Nanobody design against a DUF3240 family protein from Azohydromonas

This site on the Azohydromonas DUF3240 family protein is chemically mixed: a mostly helical surface where aromatic, aliphatic and proline side chains lie beside glutamines and aspartates. A binder has to cover the nonpolar parts without leaving polar groups buried and unpaired. The binder here is a 112-residue nanobody.

Target sequence, possibly one domain of the protein: MATTVCLTLLVPTPVQQRVIDFLLAQDAAQVEFSMHAVAARGPLVRMQLDEERVLGFAARTEVKLLLPQPVCEALLPPLRALLAGCDGGFWITPVQRFEAFDATAAAAAGAA

Starting nanobody: EVQLVESGGGLVQAGGSLRLSCVASGITLGRGSLAWYRQPPGNERDWVATITGDIEIYADSVKGRFTVSRDNAKNTLYLQMNSLEPEDTATYYCWDLRNVIWGQGTLVTVSS

Modelled complex:
């Protein structure tokens, strides 16, 4: 694929398992994904805990996926349905260059 | 050669039911993301349902009326459509995420 994108999901932390289960159920070429905890503020998130309101940030999880652009576009509708009603959102950024350190691992991972 | 062939479309009265099939050849459907899309006359292709592993996800417009399933022994994806409405009139396509391929489509016409 000539175009790789990074799909980033910002989701409530309890929702991350729902996303993980969806992604792990894929048995087509392994989807490269990672996630990390973030402190988030802005219109995408609602601070619902007193400690969040005191600190001024909501605890959230970002899930990042590296995908060919056509795959990303096909995954968005079911992901949006899966995450309906959750606060948060997503954005897509182009990936200028992606290479695996191990050429053998790249062959297996790039089958997607 | 990898092919997806949809069948089971036709003319049906509102309130009726149809079962669509998508038979794959040249690939094994497996447990990966498989989806149904539809293209109403003169409109863009819309997502209908996805099955990935044991997870089924539906567009709001069809939830409760349509059921997606697969039979790996027959290498076939199904869409059971109940309580059909004129708005369901479209060409229905199956789609396999792993190979980024579309089927040929099967026309469903729902008359009022």
């Amino acid at each position: 694929m000539a175009t790789t994108v990074c799909l980033t999901l910002l989701v409530p932390t309890p929702v991350q398992q729902r996303v993980i289960d969806f992604l792990l159920a894929q048995d087509a070429a392994q989807v490269e994904f990672s996630m990390h905890a973030v402190a988030a503020r802005g219109p995408l998130v609602r601070m619902q805990l007193d400690e969040e309101r005191v600190l001024g940030f909501a605890a959230r999880t970002e899930v990042k996926l590296l995908l060919p652009q056509p795959v990303c576009e096909a995954l968005l509708p079911p992901l949006r349905a899966l995450l309906a009603g959750c606060d948060g959102g997503f954005w897509i950024t182009p990936v200028q260059r992606f290479e695996a350190f191990d050429a053998t691992a790249a062959a297996a991972a790039g089958a997607a | 050669e990898v092919q997806l062939v949809e069948s089971g479309g036709g003319l049906v009265q509102a309130g009726g039911s149809l079962r669509l099939s998508c038979v794959a050849s040249g690939i094994t459907l497996g447990r990966g993301s498989l989806a149904w899309y539809r293209q109403p006359p003169g409109n863009e292709r819309d997502w209908v349902a996805t099955i990935t592993g044991d997870i089924e996800i539906y567009a709001d417009s069809v939830k409760g009326r349509f059921t997606v399933s697969r039979d790996n022994a027959k290498n076939t994806l199904y869409l059971q459509m109940n309580s059909l409405e004129p708005e369901d009139t479209a060409t229905y396509y199956c789609w396999d995420l792993r190979n980024v391929i579309w089927g040929q489509g099967t026309l469903v016409t729902v008359s009022s």

All structures and binding effects described here are computed by a model, and none is measured. Numbering is sequential along each chain and follows no antibody scheme. Every mutation is in the nanobody and is made on the parent, meaning the best design so far.

1. Thr52 to Val, in CDR2, ranks higher than the starting design. The model cannot place the starting nanobody reliably, whereas the mutant settles with Val52 against the target's Phe22, Ala25 and Gln26. Valine keeps threonine's shape but trades a hydroxyl for a methyl, which probably suits this largely nonpolar patch. The mutant becomes the parent.

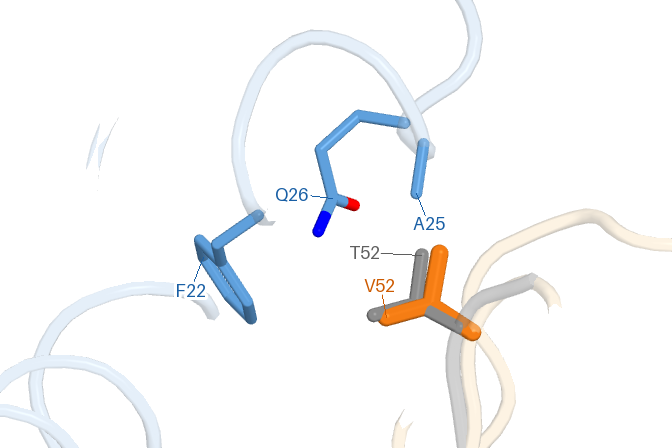
Thr52 to Val beside target Phe22, Ala25 and Gln26, with the old side chain gray, the new one orange and target residues blue. Dashes in these pictures mark polar contacts in a single prediction; only those that persist from model to model count as bonds in the text.

2. Thr50 to Tyr in CDR2, together with Leu97 to Ala in CDR3, sends computed binding far down. In the parent, Thr50 rests on target Pro78 and Leu97 on target Val71 and Leu75; the mutant has no dependable pose. Crowding at 50 or lost nonpolar surface at 97 could each be responsible.

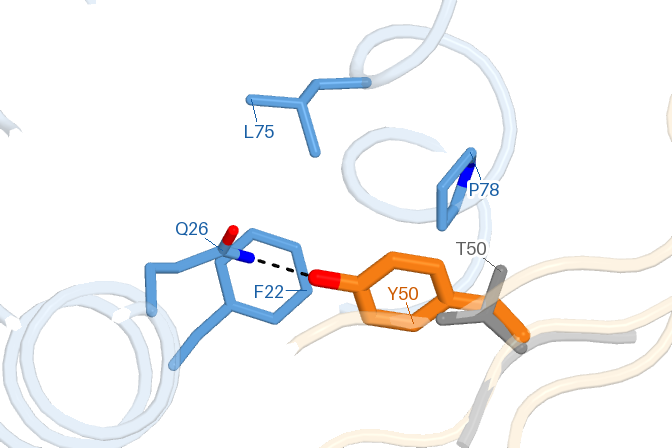
Thr50 to Tyr, shown with target Phe22, Gln26, Leu75 and Pro78.

3. With Thr50 to Met alone, the mutant ranks far lower. The threonine's contact with target Pro78 gives way to an uncertain placement of the whole nanobody. Even a flexible side chain may be too long for this space.

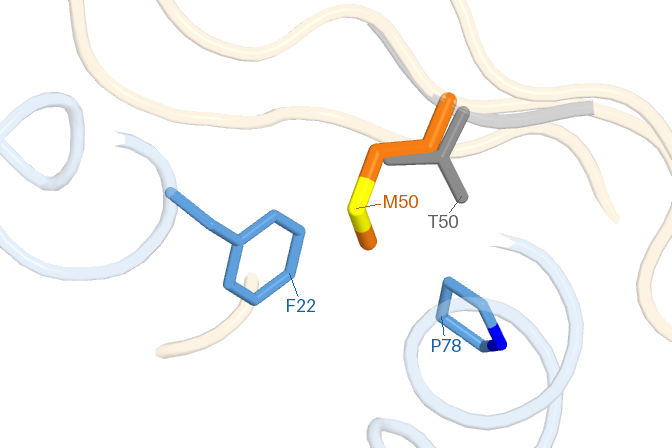
Thr50 to Met near target Phe22 and Pro78.

4. Arg31 to Lys, in CDR1, leaves the ranking about level. Arginine only grazes target Ala25, and lysine grazes Ala25 and Asp27. Keeping the positive charge at such a peripheral position seems to change little, and the parent stays.

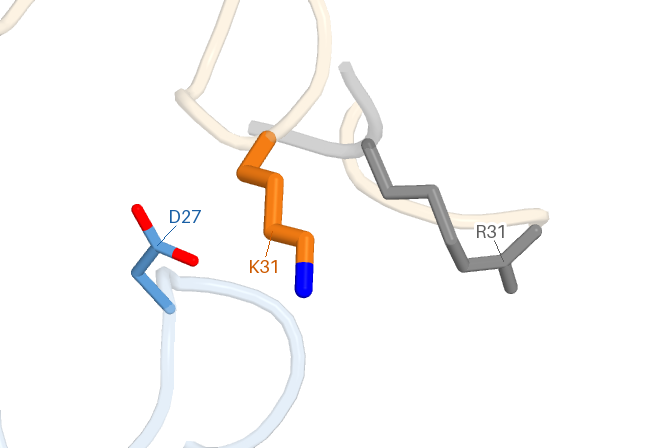
Arg31 to Lys near target Asp27.

5. Computed binding goes down with Thr50 to Phe. Threonine's packing on target Pro78 is again replaced by an unresolved pose, suggesting that this position needs a small residue. The contacts do not explain why the ring costs less than methionine.

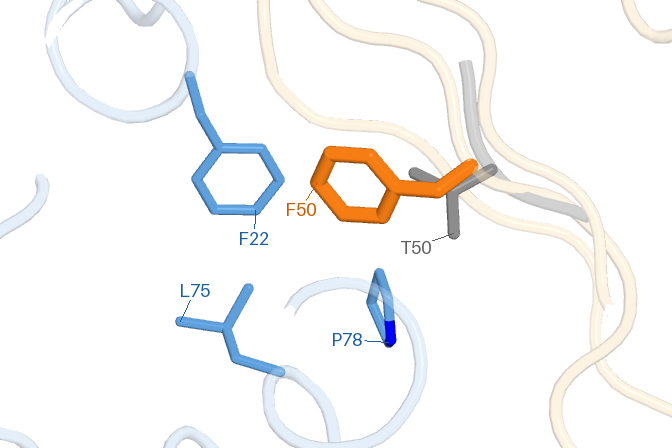
Thr50 to Phe among target Phe22, Leu75 and Pro78.

6. Val100 to Met, in CDR3, ranks far higher. Valine hardly reaches target Pro70, while the longer methionine lies against it. Nearby, the backbone of nanobody Leu97 gains a hydrogen bond to target Gln30, and nanobody Arg98 gains a salt bridge with target Asp27. The added reach plausibly helps seat the whole loop. This mutant is the new parent.

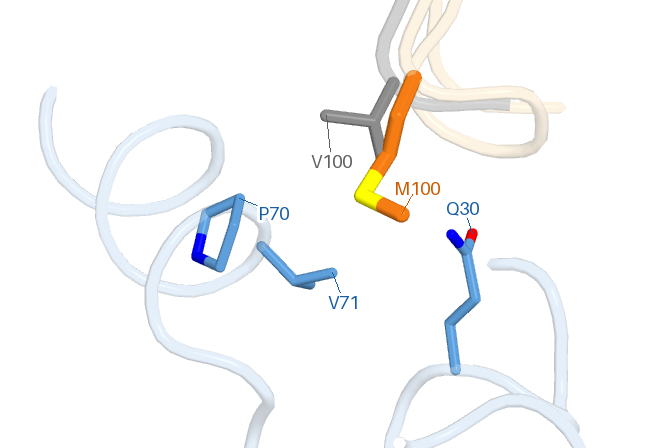
Val100 to Met with target Gln30, Pro70 and Val71.

7. Gly53 to Thr and Ile57 to Phe, both in CDR2, together rank lower. Thr53 brushes target Ala25, where glycine has no lasting contact, and Phe57 meets the same target residues as isoleucine: Phe22, Pro78, Ala81 and Leu82. Elsewhere, nanobody Ser33 gains a backbone hydrogen bond to target Gln26, and Met100 reaches target Val71. However, nanobody Trp47 leaves target Ala81, Val52 leaves target Gln26, and Leu97 loses its bond to target Gln30. The added bulk may unsettle the fit, though neither mutation can be singled out.

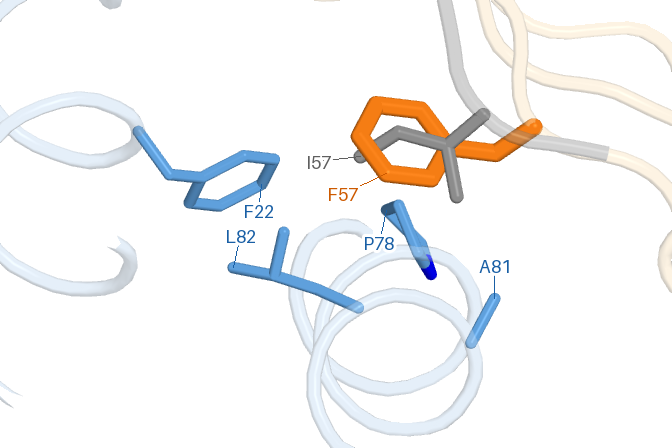
Ile57 to Phe with target Phe22, Pro78, Ala81 and Leu82.

8. Pairing Tyr58 to Asn in CDR2 with Leu97 to Ile drives computed binding sharply down. Either residue at 58 only skims target Ala81. Ile97 keeps target Val71 and Leu75 and adds Ala74, but lacks the backbone hydrogen bond to Gln30. Branching close to the backbone might disturb CDR3, although losing the tyrosine could also matter.

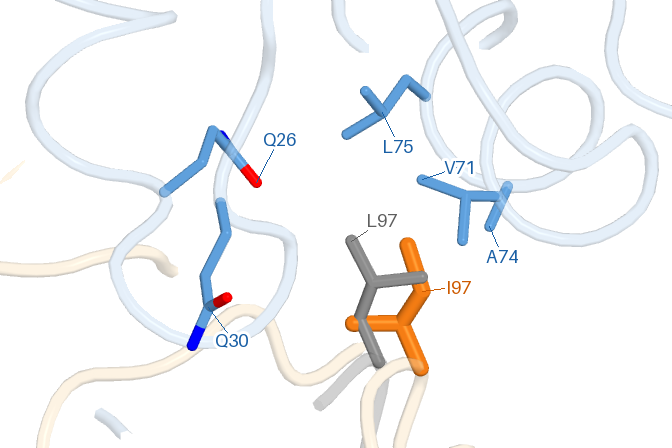
Leu97 to Ile with target Gln26, Gln30, Val71, Ala74 and Leu75.

9. Arg98 to Lys, in CDR3, makes no appreciable difference to computed binding. Both residues lie against target Asp27, form a salt bridge with it and make a backbone hydrogen bond to target Gln30. Either long, positive side chain apparently serves. The parent keeps arginine.

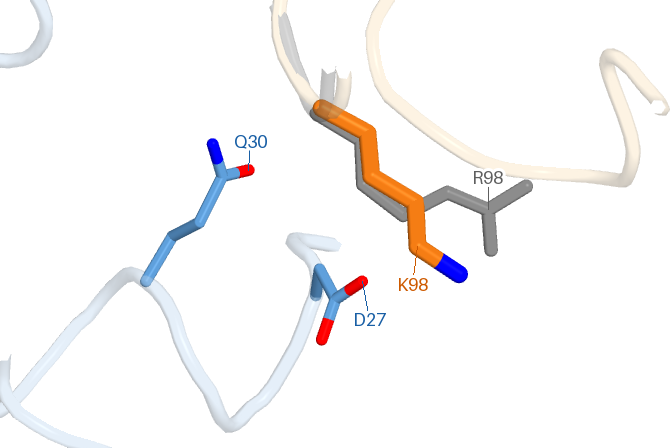
Arg98 to Lys beside target Asp27 and Gln30.

10. The Gly53 to Ile mutant ranks far lower. Glycine makes no persistent target contact, yet with isoleucine the model finds no convincing pose. A side chain branched at its first carbon may strain this part of CDR2, which would also fit the threonine in mutant 7.

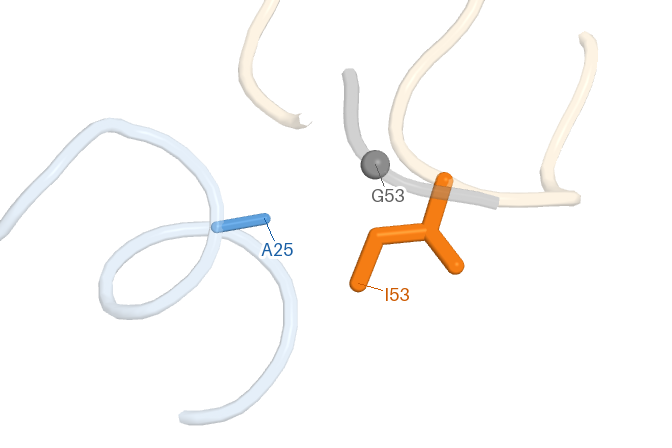
Gly53 to Ile near target Ala25.

11. Ile55 to Leu in CDR2, combined with Leu97 to Tyr, lowers computed binding greatly. In the parent, Ile55 leans on target Asp21, while Leu97 covers target Val71 and Leu75 and bonds to Gln30. The mutant cannot be placed with confidence. Tyrosine is the larger chemical change, but its share of the loss is unknown.

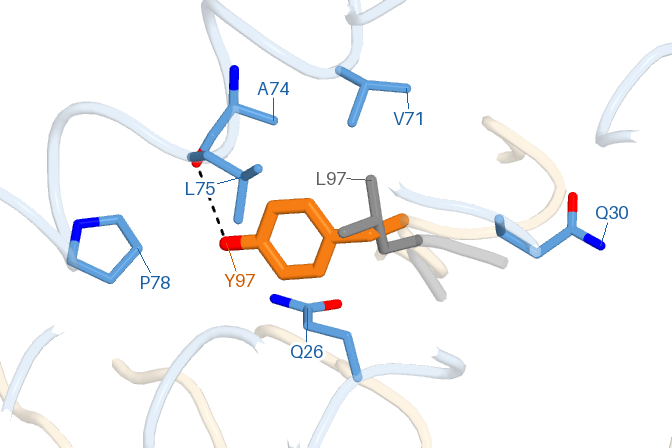
Leu97 to Tyr with target Gln26, Gln30, Val71, Ala74, Leu75 and Pro78.

12. Gly53 to Arg ranks about even with the parent. Arginine adds packing on target Ala25, and nanobody Ser33 gains a backbone hydrogen bond to target Gln26, while Ile57 loses target Ala81. Size alone therefore does not seem to be the difficulty at 53, where a slender, flexible chain can fit. Glycine is retained.

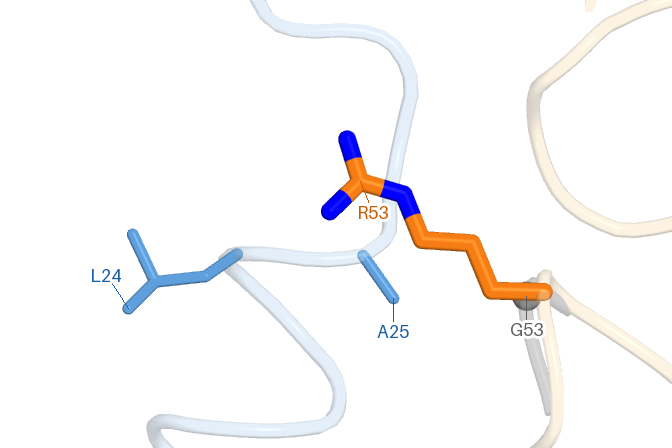
Gly53 to Arg beside target Leu24 and Ala25.

13. Computed binding falls steeply for Gly53 to Phe with Ile55 to Tyr. The parent's glycine has no stable contact and its isoleucine touches target Asp21; the mutant has no well-defined pose. Two rigid rings so close together may overcrowd CDR2, or one alone may be enough.

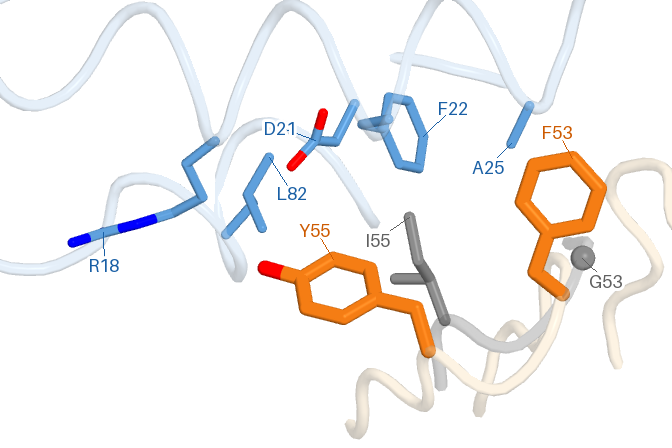
Gly53 to Phe and Ile55 to Tyr with target Arg18, Asp21, Phe22, Ala25 and Leu82.

14. Ser33 to Asn in CDR1, along with Ile57 to Leu, brings computed binding up. Asn33 hydrogen-bonds to target Gln26, as serine does. Leu57 keeps target Phe22, Pro78 and Leu82 but gives up Ala81. The contacts do not account for the gain, which may reflect better geometry at either position. Both mutations pass into the new parent.

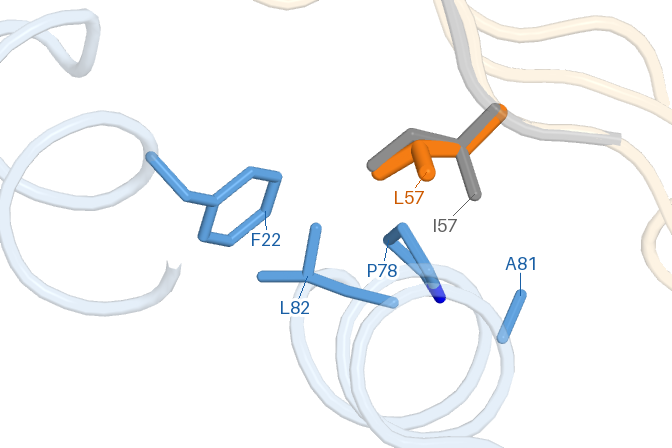
Ile57 to Leu with target Phe22, Pro78, Ala81 and Leu82.

15. Thr50 to Val with Leu97 to Tyr ranks far lower. The pose shifts, and Val50 keeps only a faint contact with target Pro78. Leu97, which in this parent covers target Val71 and Ala74 and bonds to Gln30, gives way to a tyrosine lying on Gln26, Ala74 and Leu75 and hydrogen-bonding to the Ala74 backbone. Nanobody Tyr37 also bonds to that backbone, Trp95 meets target Ala74, and Met100 reaches target Val71. These gains apparently fail to offset the losses, which include nanobody Asn33 and Val52 parting from target Gln26, and Ile55 from its current partner, target Phe22.

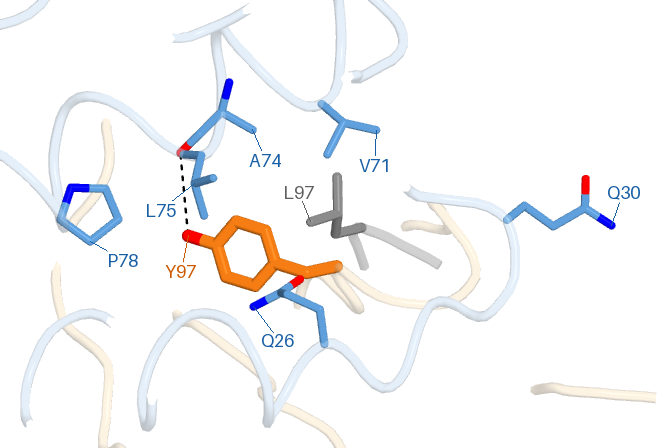
Leu97 to Tyr among target Gln26, Gln30, Val71, Ala74, Leu75 and Pro78.

16. Asn33 to Thr plus Val52 to Tyr takes computed binding a long way down. The parent's Asn33 bonds to target Gln26, and its Val52 fits against target Phe22, Ala25 and Gln26, but the mutant's placement is uncertain. Tyrosine may be too large for the valine's niche, and threonine may be a poorer partner for the glutamine; the effects cannot be separated.

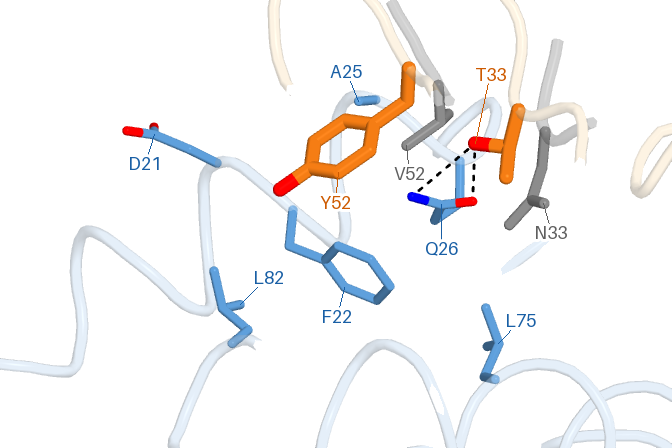
Asn33 to Thr and Val52 to Tyr with target Asp21, Phe22, Ala25, Gln26, Leu75 and Leu82.

The best design overall is mutant 14, carrying Thr52 to Val, Val100 to Met, Ser33 to Asn and Ile57 to Leu. It ranks far higher than the start, and its interface is predicted with confidence.

Final nanobody: EVQLVESGGGLVQAGGSLRLSCVASGITLGRGNLAWYRQPPGNERDWVATIVGDIELYADSVKGRFTVSRDNAKNTLYLQMNSLEPEDTATYYCWDLRNMIWGQGTLVTVSS

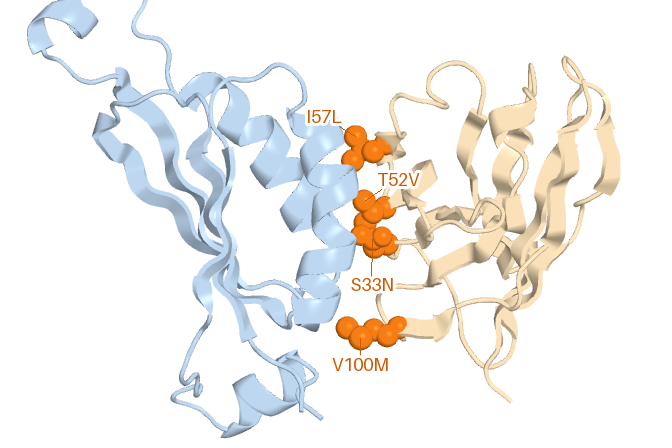
The whole final complex, with the target pale blue, the nanobody pale orange and side chains that differ from the start as orange spheres.

The predictions favor moderately sized aliphatic side chains over the target's nonpolar surface. Nanobody Val52, Ile55 and Leu57 gather around target Phe22, with Leu57 extending to Pro78 and Leu82. A small threonine at 50 rests on Pro78, and framework Trp47 covers target Pro77, Pro78 and Ala81. In CDR3, the preferred residues are leucine at 97, against target Val71 and Ala74, and methionine at 100, long enough to reach target Pro70.

The target's polar groups are paired in the favored model: Gln26 with nanobody Asn33, Gln30 with the backbone of Leu97, and Asp27 with a positive residue at 98, where arginine and lysine rank alike.

The predictions argue against enlarging position 50 and against isoleucine at 53. Designs that replace Leu97 or put aromatic rings at 52, 53, 55 or 57 also rank lower, although each of those changes comes with a second mutation. On this surface, a close fit that preserves the polar pairings appears to matter more than added bulk.